Interviewer: The target is a Mov34/MPN/PAD-1 family protein from Hyphomicrobiales, possibly one domain of it: MTAISIDPNIWSIVSRHLLQTRSEKEQAAFLFGQYEADLSTIQVIDHQLMTDRDFASQSGDYLELQDTTRAHLIKRAHMQRACLIEVHSHPGSHRAAFSTFDFLGLQETVPHMQWRLRGQPYVAIVVAGNTFDALVWTVAARHPTALHAINAGERALSPTNLSVERWKGIKNDSF

The starting minibinder is: SFFRRLREYLGEEKGKEIMKLAKKAHDRFPDSIEKQMEIISVVMELAKKGDFEGIKKYLNSFL

The predicted pose of the binder on its target:
Amino acid sequence: MTAISIDPNIWSIVSRHLLQTRSEKEQAAFLFGQYEADLSTIQVIDHQLMTDRDFASQSGDYLELQDTTRAHLIKRAHMQRACLIEVHSHPGSHRAAFSTFDFLGLQETVPHMQWRLRGQPYVAIVVAGNTFDALVWTVAARHPTALHAINAGERALSPTNLSVERWKGIKNDSF
Amino acid sequence: SFFRRLREYLGEEKGKEIMKLAKKAHDRFPDSIEKQMEIISVVMELAKKGDFEGIKKYLNSFL
């Protein structure tokens, strides 16, 4: 069971960026994490908020990063010996769950990230309202597992868990 | 990604148009990932053939 540990002030900054925007467009941020000694908790050590110029495409339903932004994030992760945790918002929803389009994007993105950041897990988080859901790819895993919790200081935040079983319905990556 | 591949097959403007239509059709089946994947697969097969009008006809049949 994987958990994320994060400074509550940082989680607040990231959440506000993602959810307290005047834009109807999805927003994103990345967290940089390192495994704690128990190899089950990822401690967030840094973050980066995405701005509009970081996206090749951005709408209320879809995000795509510029290739240069992705390359820079990977370099930052390498320099910090960190894994990447992607976070994006669903501004029109009050209950977090990954969409099918999110799954298709992750199906392509995760193998690339696993190749570029060998030896690291990859985590995807979606936020909506006061909720989140998450998918965790442990090192070299083809299929994600659920995240146990986000521990923001003393608060343990639980995921909706609406997405991990739905991931199994994505049977074809032949695009 | 799905949108990136649509752009590759159909071009930027047609790809954007189809993405919007695909989202609307997809959202008509919120409880069936199987139907959502079927729609996406059909769109991509038609896109590989360059059949923009066929994609529009297919997607509009759900709207």

Designer: All structures and binding changes here are computed predictions, not measurements.

Interviewer: The first variant makes binder mutations M19R, A22L, K23R and M37F. On the target, M19 touches Y62 and F101, A22 nothing steadily, K23 D61 and F101, and M37 L104 and I170. Positive, negative or null for affinity?

Designer: Positive, by prediction, so it becomes the reference. R19 adds a salt bridge to target D61, and R23 keeps lysine's. L22 reaches target F101, while F37 extends to T100 and Q107. Better charge pairing and fuller hydrophobic packing may both help, but no single mutation can take the credit.

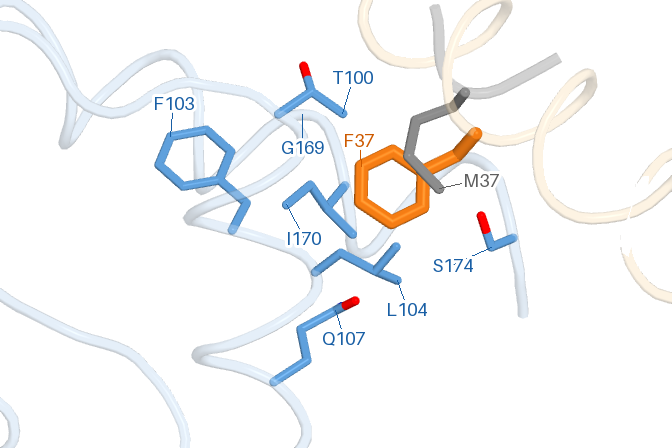
M37F beside target T100, L104, Q107 and I170, with the old side chain gray, the new one orange and target residues blue. In every panel, a dashed line is a polar contact in that particular model; the text goes by what most predictions agree on, which may be fewer bonds.

Interviewer: Binder F2, in the first helix, rests on target L104. Is F2Y likely to make it stickier?

Designer: No, it is predicted to be far less sticky. Y2 still touches L104, but binder R19 loses target F101. The hydroxyl may be awkward in hydrophobic surroundings, though the contacts don't explain so large a drop.

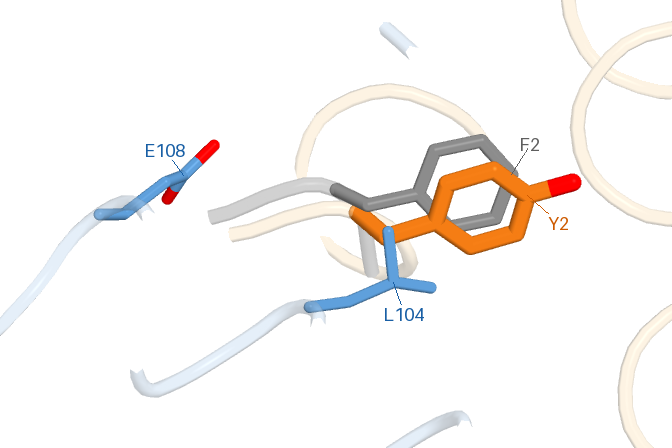
F2Y with target L104 and E108.

Interviewer: Next come R4A, R19F, L22V and I33K. R4 pairs with target E64 and D67, R19 with D61. L22 meets target F101, and I33 lies against F103, R166, G169 and I170. Does this outperform the reference?

Designer: No, it underperforms badly in prediction, with no reliable binding arrangement. Removing salt bridges could hurt, as could putting lysine in a largely hydrophobic patch beside target R166.

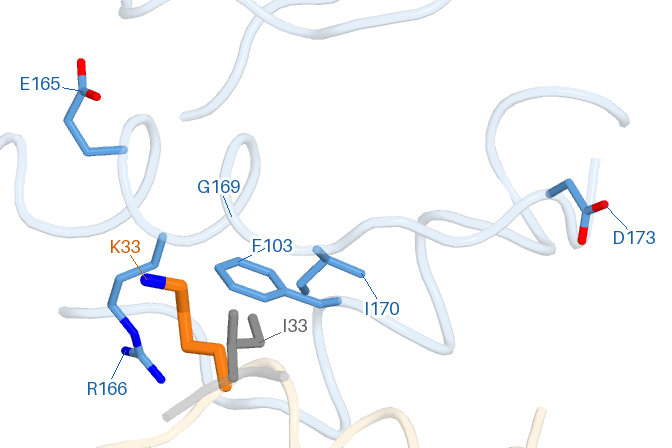
I33K with target F103, R166, G169 and I170.

Interviewer: Take F3Y, L22K, I33L and Q36R. F3 touches target Y62 and F101, L22 shares F101, I33 sits by F103 and I170, and Q36 hydrogen-bonds to T100. If built, would this beat the reference?

Designer: Probably not; it is expected to fall far short, and its placement is uncertain. Lysine beside the target's F101 ring is one suspect, and arginine near target R166 another.

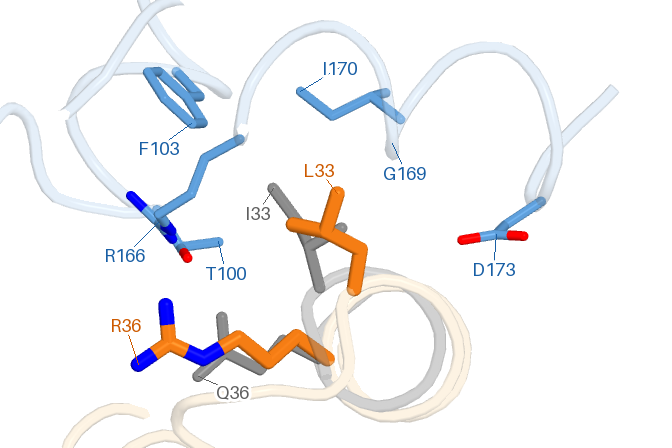
I33L and Q36R, overlaid on the reference pose, with target T100, F103, R166 and I170.

Interviewer: Binder R23, in the second helix, forms a salt bridge with target D61 and leans on F101. How does R23I rate?

Designer: Strongly negative, as computed. Isoleucine touches both residues but cannot pair with the aspartate, and neighboring binder R19 loses its contacts with target D61, Y62 and F101. Packing alone seems insufficient here.

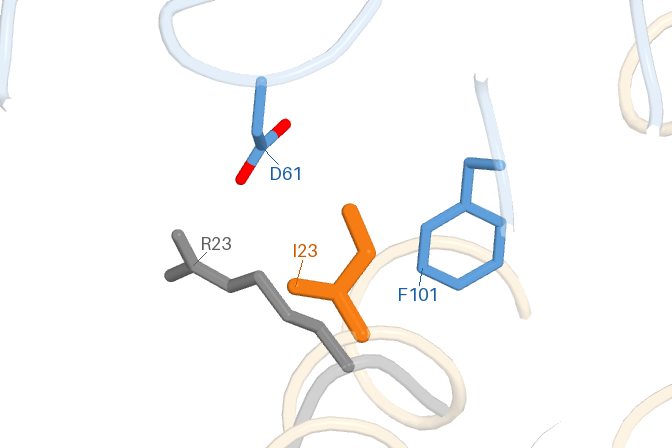
R23I with target D61 and F101.

Interviewer: What about R4A, R7Y, L22M and F37L? Both arginines pair with target E64, and R4 also with D67. L22 touches target F101, and F37 covers T100, L104, Q107 and I170. Stickier?

Designer: No, likely less sticky in the model. A4 only grazes the target, Y7 finds no lasting partner, and M22 keeps target F101. L37 lets go of target L104 and Q107. The cost may come from lost salt bridges, thinner packing or both.

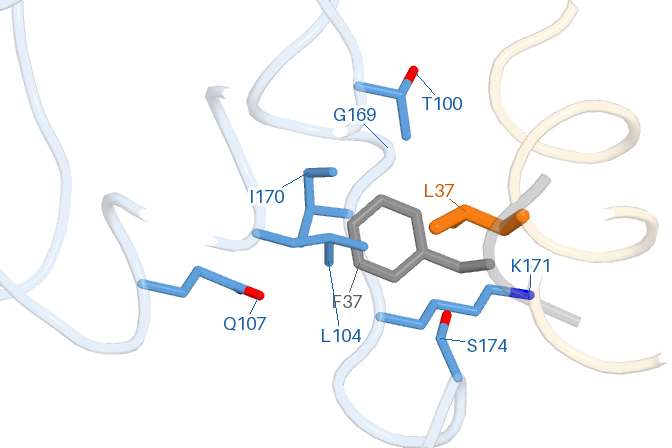
F37L with target T100, L104, Q107 and I170.

Interviewer: Binder F3 sits against target Y62 and F101. Does F3W outperform the reference?

Designer: No, its predicted binding is much weaker. Tryptophan touches the same rings, but binder R19 loses both. The larger side chain may crowd a surface that the two binder residues share.

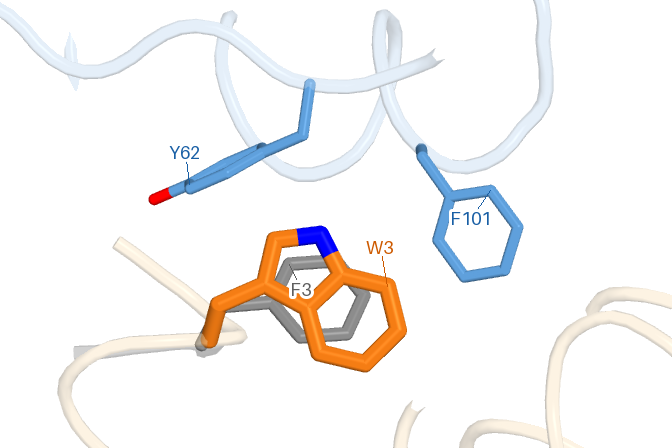
F3W with target Y62 and F101.

Interviewer: Consider F3L, R19Y, I33Y and Q36T. F3 and R19 share target Y62 and F101, and R19 also pairs with D61. I33 meets target F103 and I170, and Q36 bonds to T100. Would this variant beat the reference?

Designer: Probably not; it is predicted to trail by a long way, with no trustworthy fit. Side chains change shape in all three helices, so the cause can't be singled out.

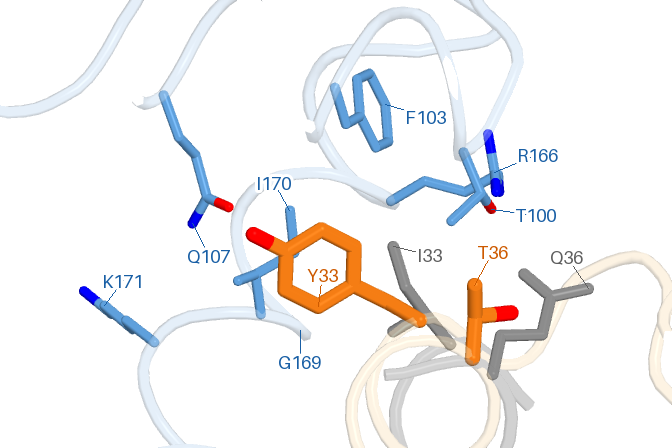
I33Y and Q36T, overlaid on the reference pose, with target T100, F103, R166 and I170.

Interviewer: F3K, R4N, R5L and R7V all lie in the first helix. F3 touches target Y62 and F101, R4 and R7 pair with E64, and R5 has no stable partner. Your rating?

Designer: Heavily negative, going by the prediction, which settles on no clear complex. The helix gives up an aromatic contact and the charges facing target E64 and D67, plausibly too much of its grip.

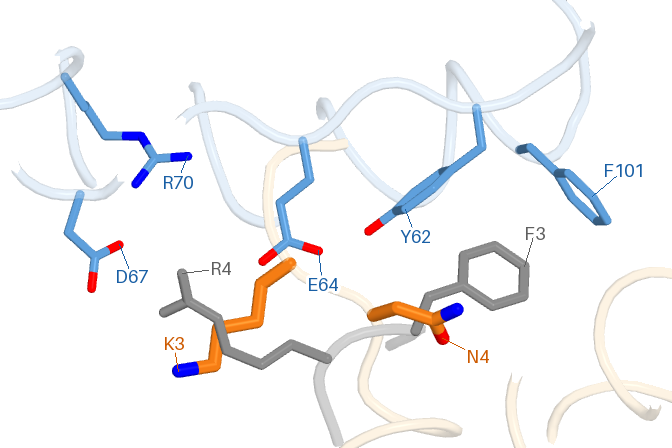
F3K and R4N, overlaid on the reference pose, with target Y62, E64, D67 and F101.

Interviewer: Now F2Y, R4K, E34Y and F37Y. F2 and F37 share target L104, R4 pairs with E64 and D67, and E34 makes no steady contact. Is the binder likely stickier?

Designer: No, it is expected to be much less sticky, and the docking is unresolved. F2Y is already costly alone, so this says little about the other mutations.

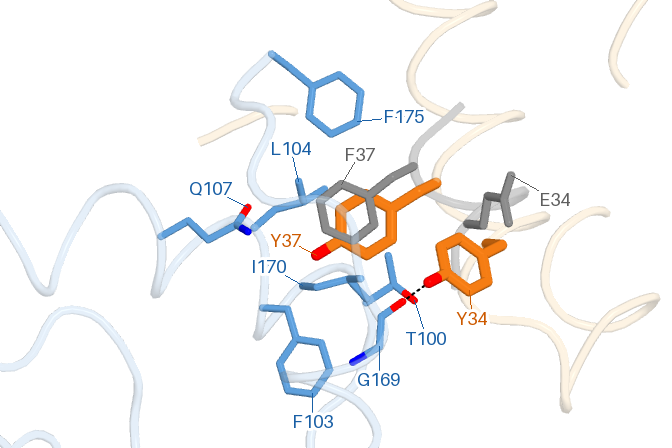
F37Y and E34Y with target T100, L104, Q107 and I170.

Interviewer: Binder H26, in the second helix, touches target T100. Does H26Y outperform the reference?

Designer: Yes, it is predicted to, and becomes the new reference. Tyrosine keeps T100 and also reaches target F101, so its larger ring probably covers this patch better. The gain comes even though binder R19 loses its salt bridge to target D61.

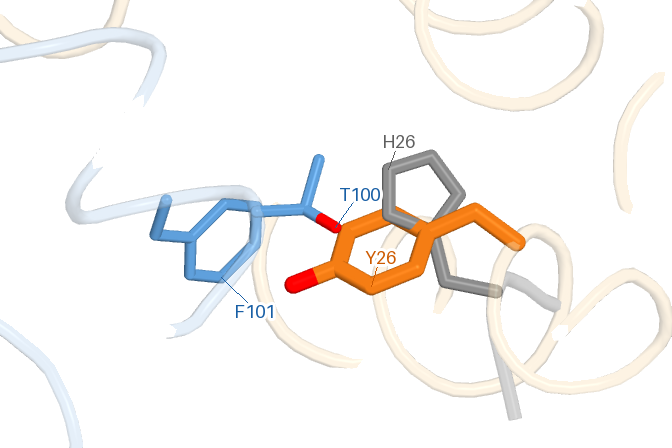
H26Y with target T100 and F101.

Interviewer: Binder M44, in the third helix, has no steady contact in this reference. If M44R were built, would it bind better?

Designer: Most likely yes, by prediction, and it takes over as the reference. R44 forms a salt bridge with target D173 and lies against F175. Binder Y9 also reaches F175, and Y26 gains a hydrogen bond to the backbone of target F101. Arginine's long stem and charged tip seem suited to the target's aromatic, acidic tail.

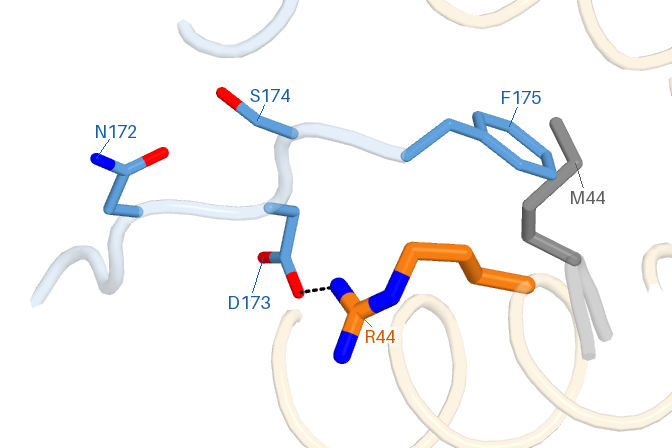
M44R with target D173 and F175.

Interviewer: Then R5H, R7M, Y26L and Q36E. R5 touches target F175, R7 pairs with E64, Y26 lies on T100 and F101, and Q36 bonds to T100. Positive, negative or null?

Designer: Sharply negative in the model. E36 keeps target T100 and adds a salt bridge to R166, but H5 and M7 lose their partners. L26 still packs, without tyrosine's hydrogen bond to the target backbone. The losses apparently outweigh the new charge pair.

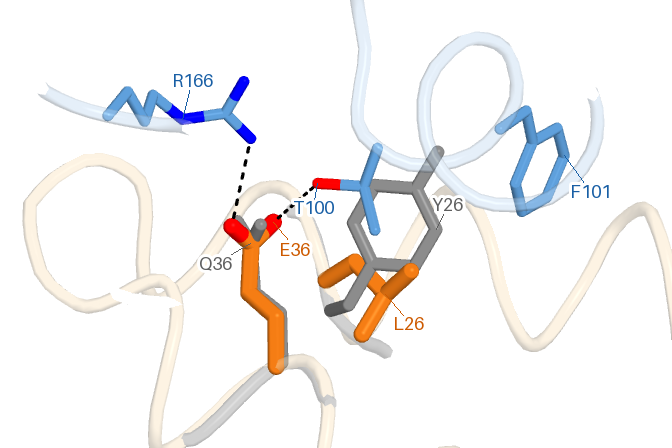
Y26L and Q36E with target T100, F101 and R166.

Interviewer: Binder R23 still pairs with target D61 and touches F101. Would R23E make it stickier?

Designer: No, far less sticky is the prediction, with no dependable pose. Glutamate would face the like charge of D61. Together with R23I, this suggests the position needs a positive side chain.

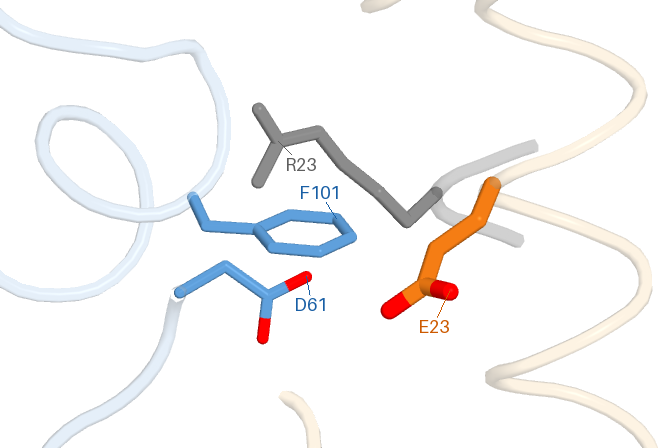
R23E with target D61 and F101.

Interviewer: Binder F3 now contacts target Y62, F101 and L104. Does F3L alone outperform the reference?

Designer: No, it underperforms as modelled, though less severely than tryptophan does against its own reference. Leucine keeps both target rings but misses L104, and binder F2, R5 and Y9 lose target F175. Phenylalanine appears to be the best-fitting size.

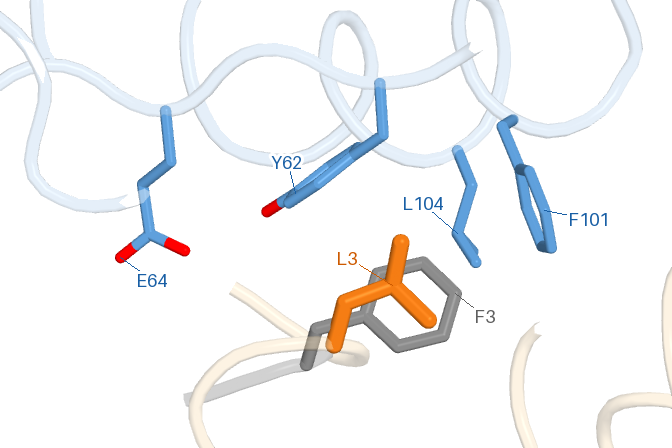
F3L with target Y62, F101 and L104.

Interviewer: Take R19L, L22Y, Y26I and E34S. R19, L22 and Y26 surround target F101, with R19 also bonding to S57, while E34 touches G169. Would that beat the reference if built?

Designer: Probably not; predicted binding falls steeply, and no convincing complex emerges. Reshaping so much of the pocket around F101 may spoil the fit, though no mutation is isolated.

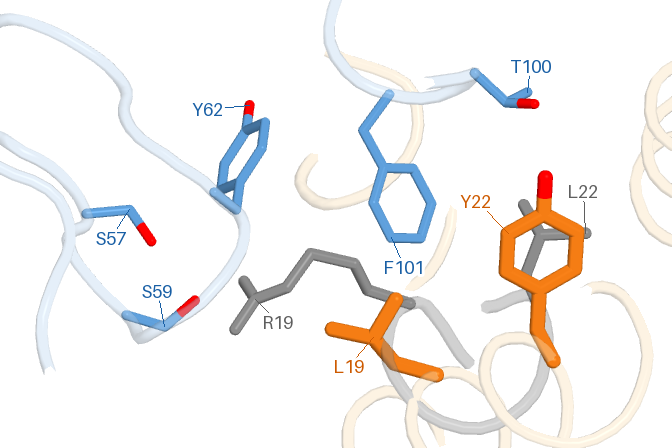
R19L and L22Y with target S57, Y62 and F101.

Interviewer: How do F3L, R4Y, R23K and E34L rate? F3 meets target Y62, F101 and L104, R4 pairs with D67, R23 pairs with D61, and E34 touches G169.

Designer: Very negative, as computed, with the binder's position left in doubt. F3L is unfavorable alone, and R4Y removes a charge partner for target D67. Lysine at 23 pairs with target D61 in the starting design, so it needn't be the culprit.

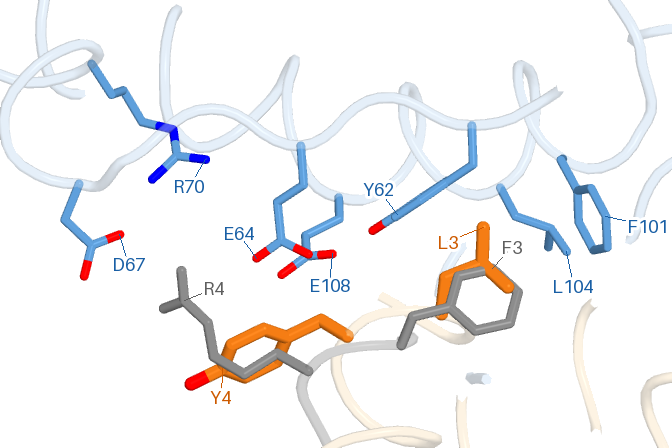
F3L and R4Y with target Y62, D67, F101 and L104.

Interviewer: Binder Q36, in the third helix, nestles against target T100 and hydrogen-bonds to it. Is Q36Y likely stickier?

Designer: No, it is predicted to be much less sticky, with no secure placement. A bulky, rigid ring probably can't reproduce glutamine's close polar contact.

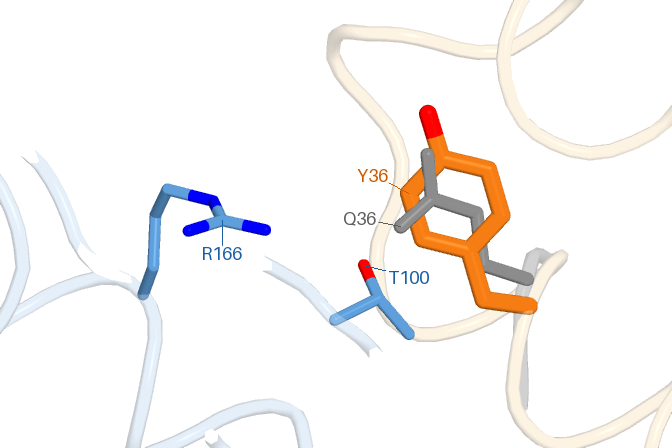
Q36Y, overlaid on the reference pose, with target T100 and R166.

Interviewer: Binder F37 spans target T100, F103, L104, I170, K171 and D173. Does F37N outperform the reference?

Designer: No, it underperforms greatly in prediction. Asparagine hydrogen-bonds to the target backbone at G169 and K171, but leaves F103, L104 and I170. Those bonds seem a poor trade for broad hydrophobic contact.

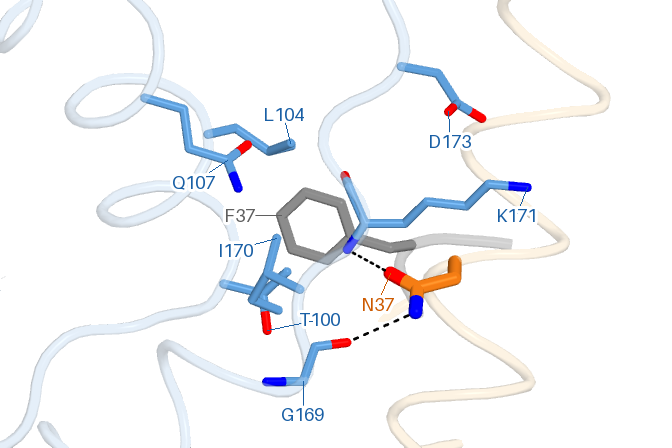
F37N with target L104, G169, I170 and K171.

Interviewer: Which design comes out best overall?

Designer: The one carrying M19R, A22L, K23R, H26Y, M37F and M44R. Its interface is confidently modelled, and its predicted binding is far better than the starting design's.

Its sequence is: SFFRRLREYLGEEKGKEIRKLLRKAYDRFPDSIEKQFEIISVVRELAKKGDFEGIKKYLNSFL

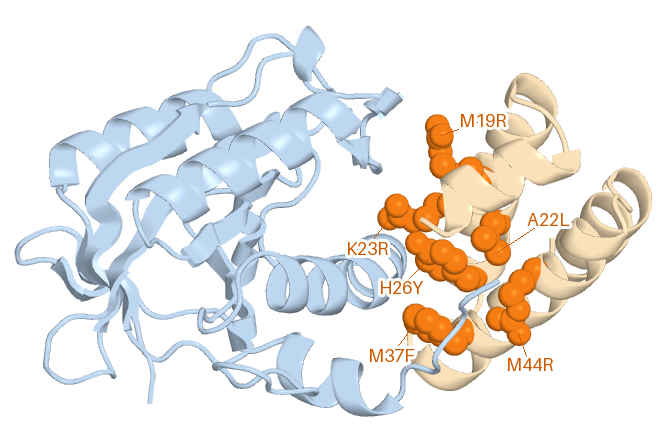
The final complex, with the target pale blue, the binder pale orange and side chains that differ from the start as orange spheres.

Interviewer: What does this target want from a binder?

Designer: The predictions favor well-fitted hydrophobic packing bordered by positive charges. Binder F3, L22, Y26 and the stems of R19 and R23 enclose target F101. Binder F2 and F37 cover target L104, and I33 joins F37 against target F103 and I170. Single mutations support phenylalanine at 2, 3 and 37, tyrosine at 26, and glutamine at 36 for target T100.

At the edges, they favor arginine at 23 for target D61 and at 44 for target D173 and F175. Binder R4 and R7 pair with target D67 and E64, though the evidence for them, as for positions 19, 22 and 33, comes only from combined mutations.

They argue against a hydroxyl on the ring at 2, tryptophan or leucine at 3, a neutral or acidic residue at 23, a bulky ring at 36, and a small polar side chain at 37.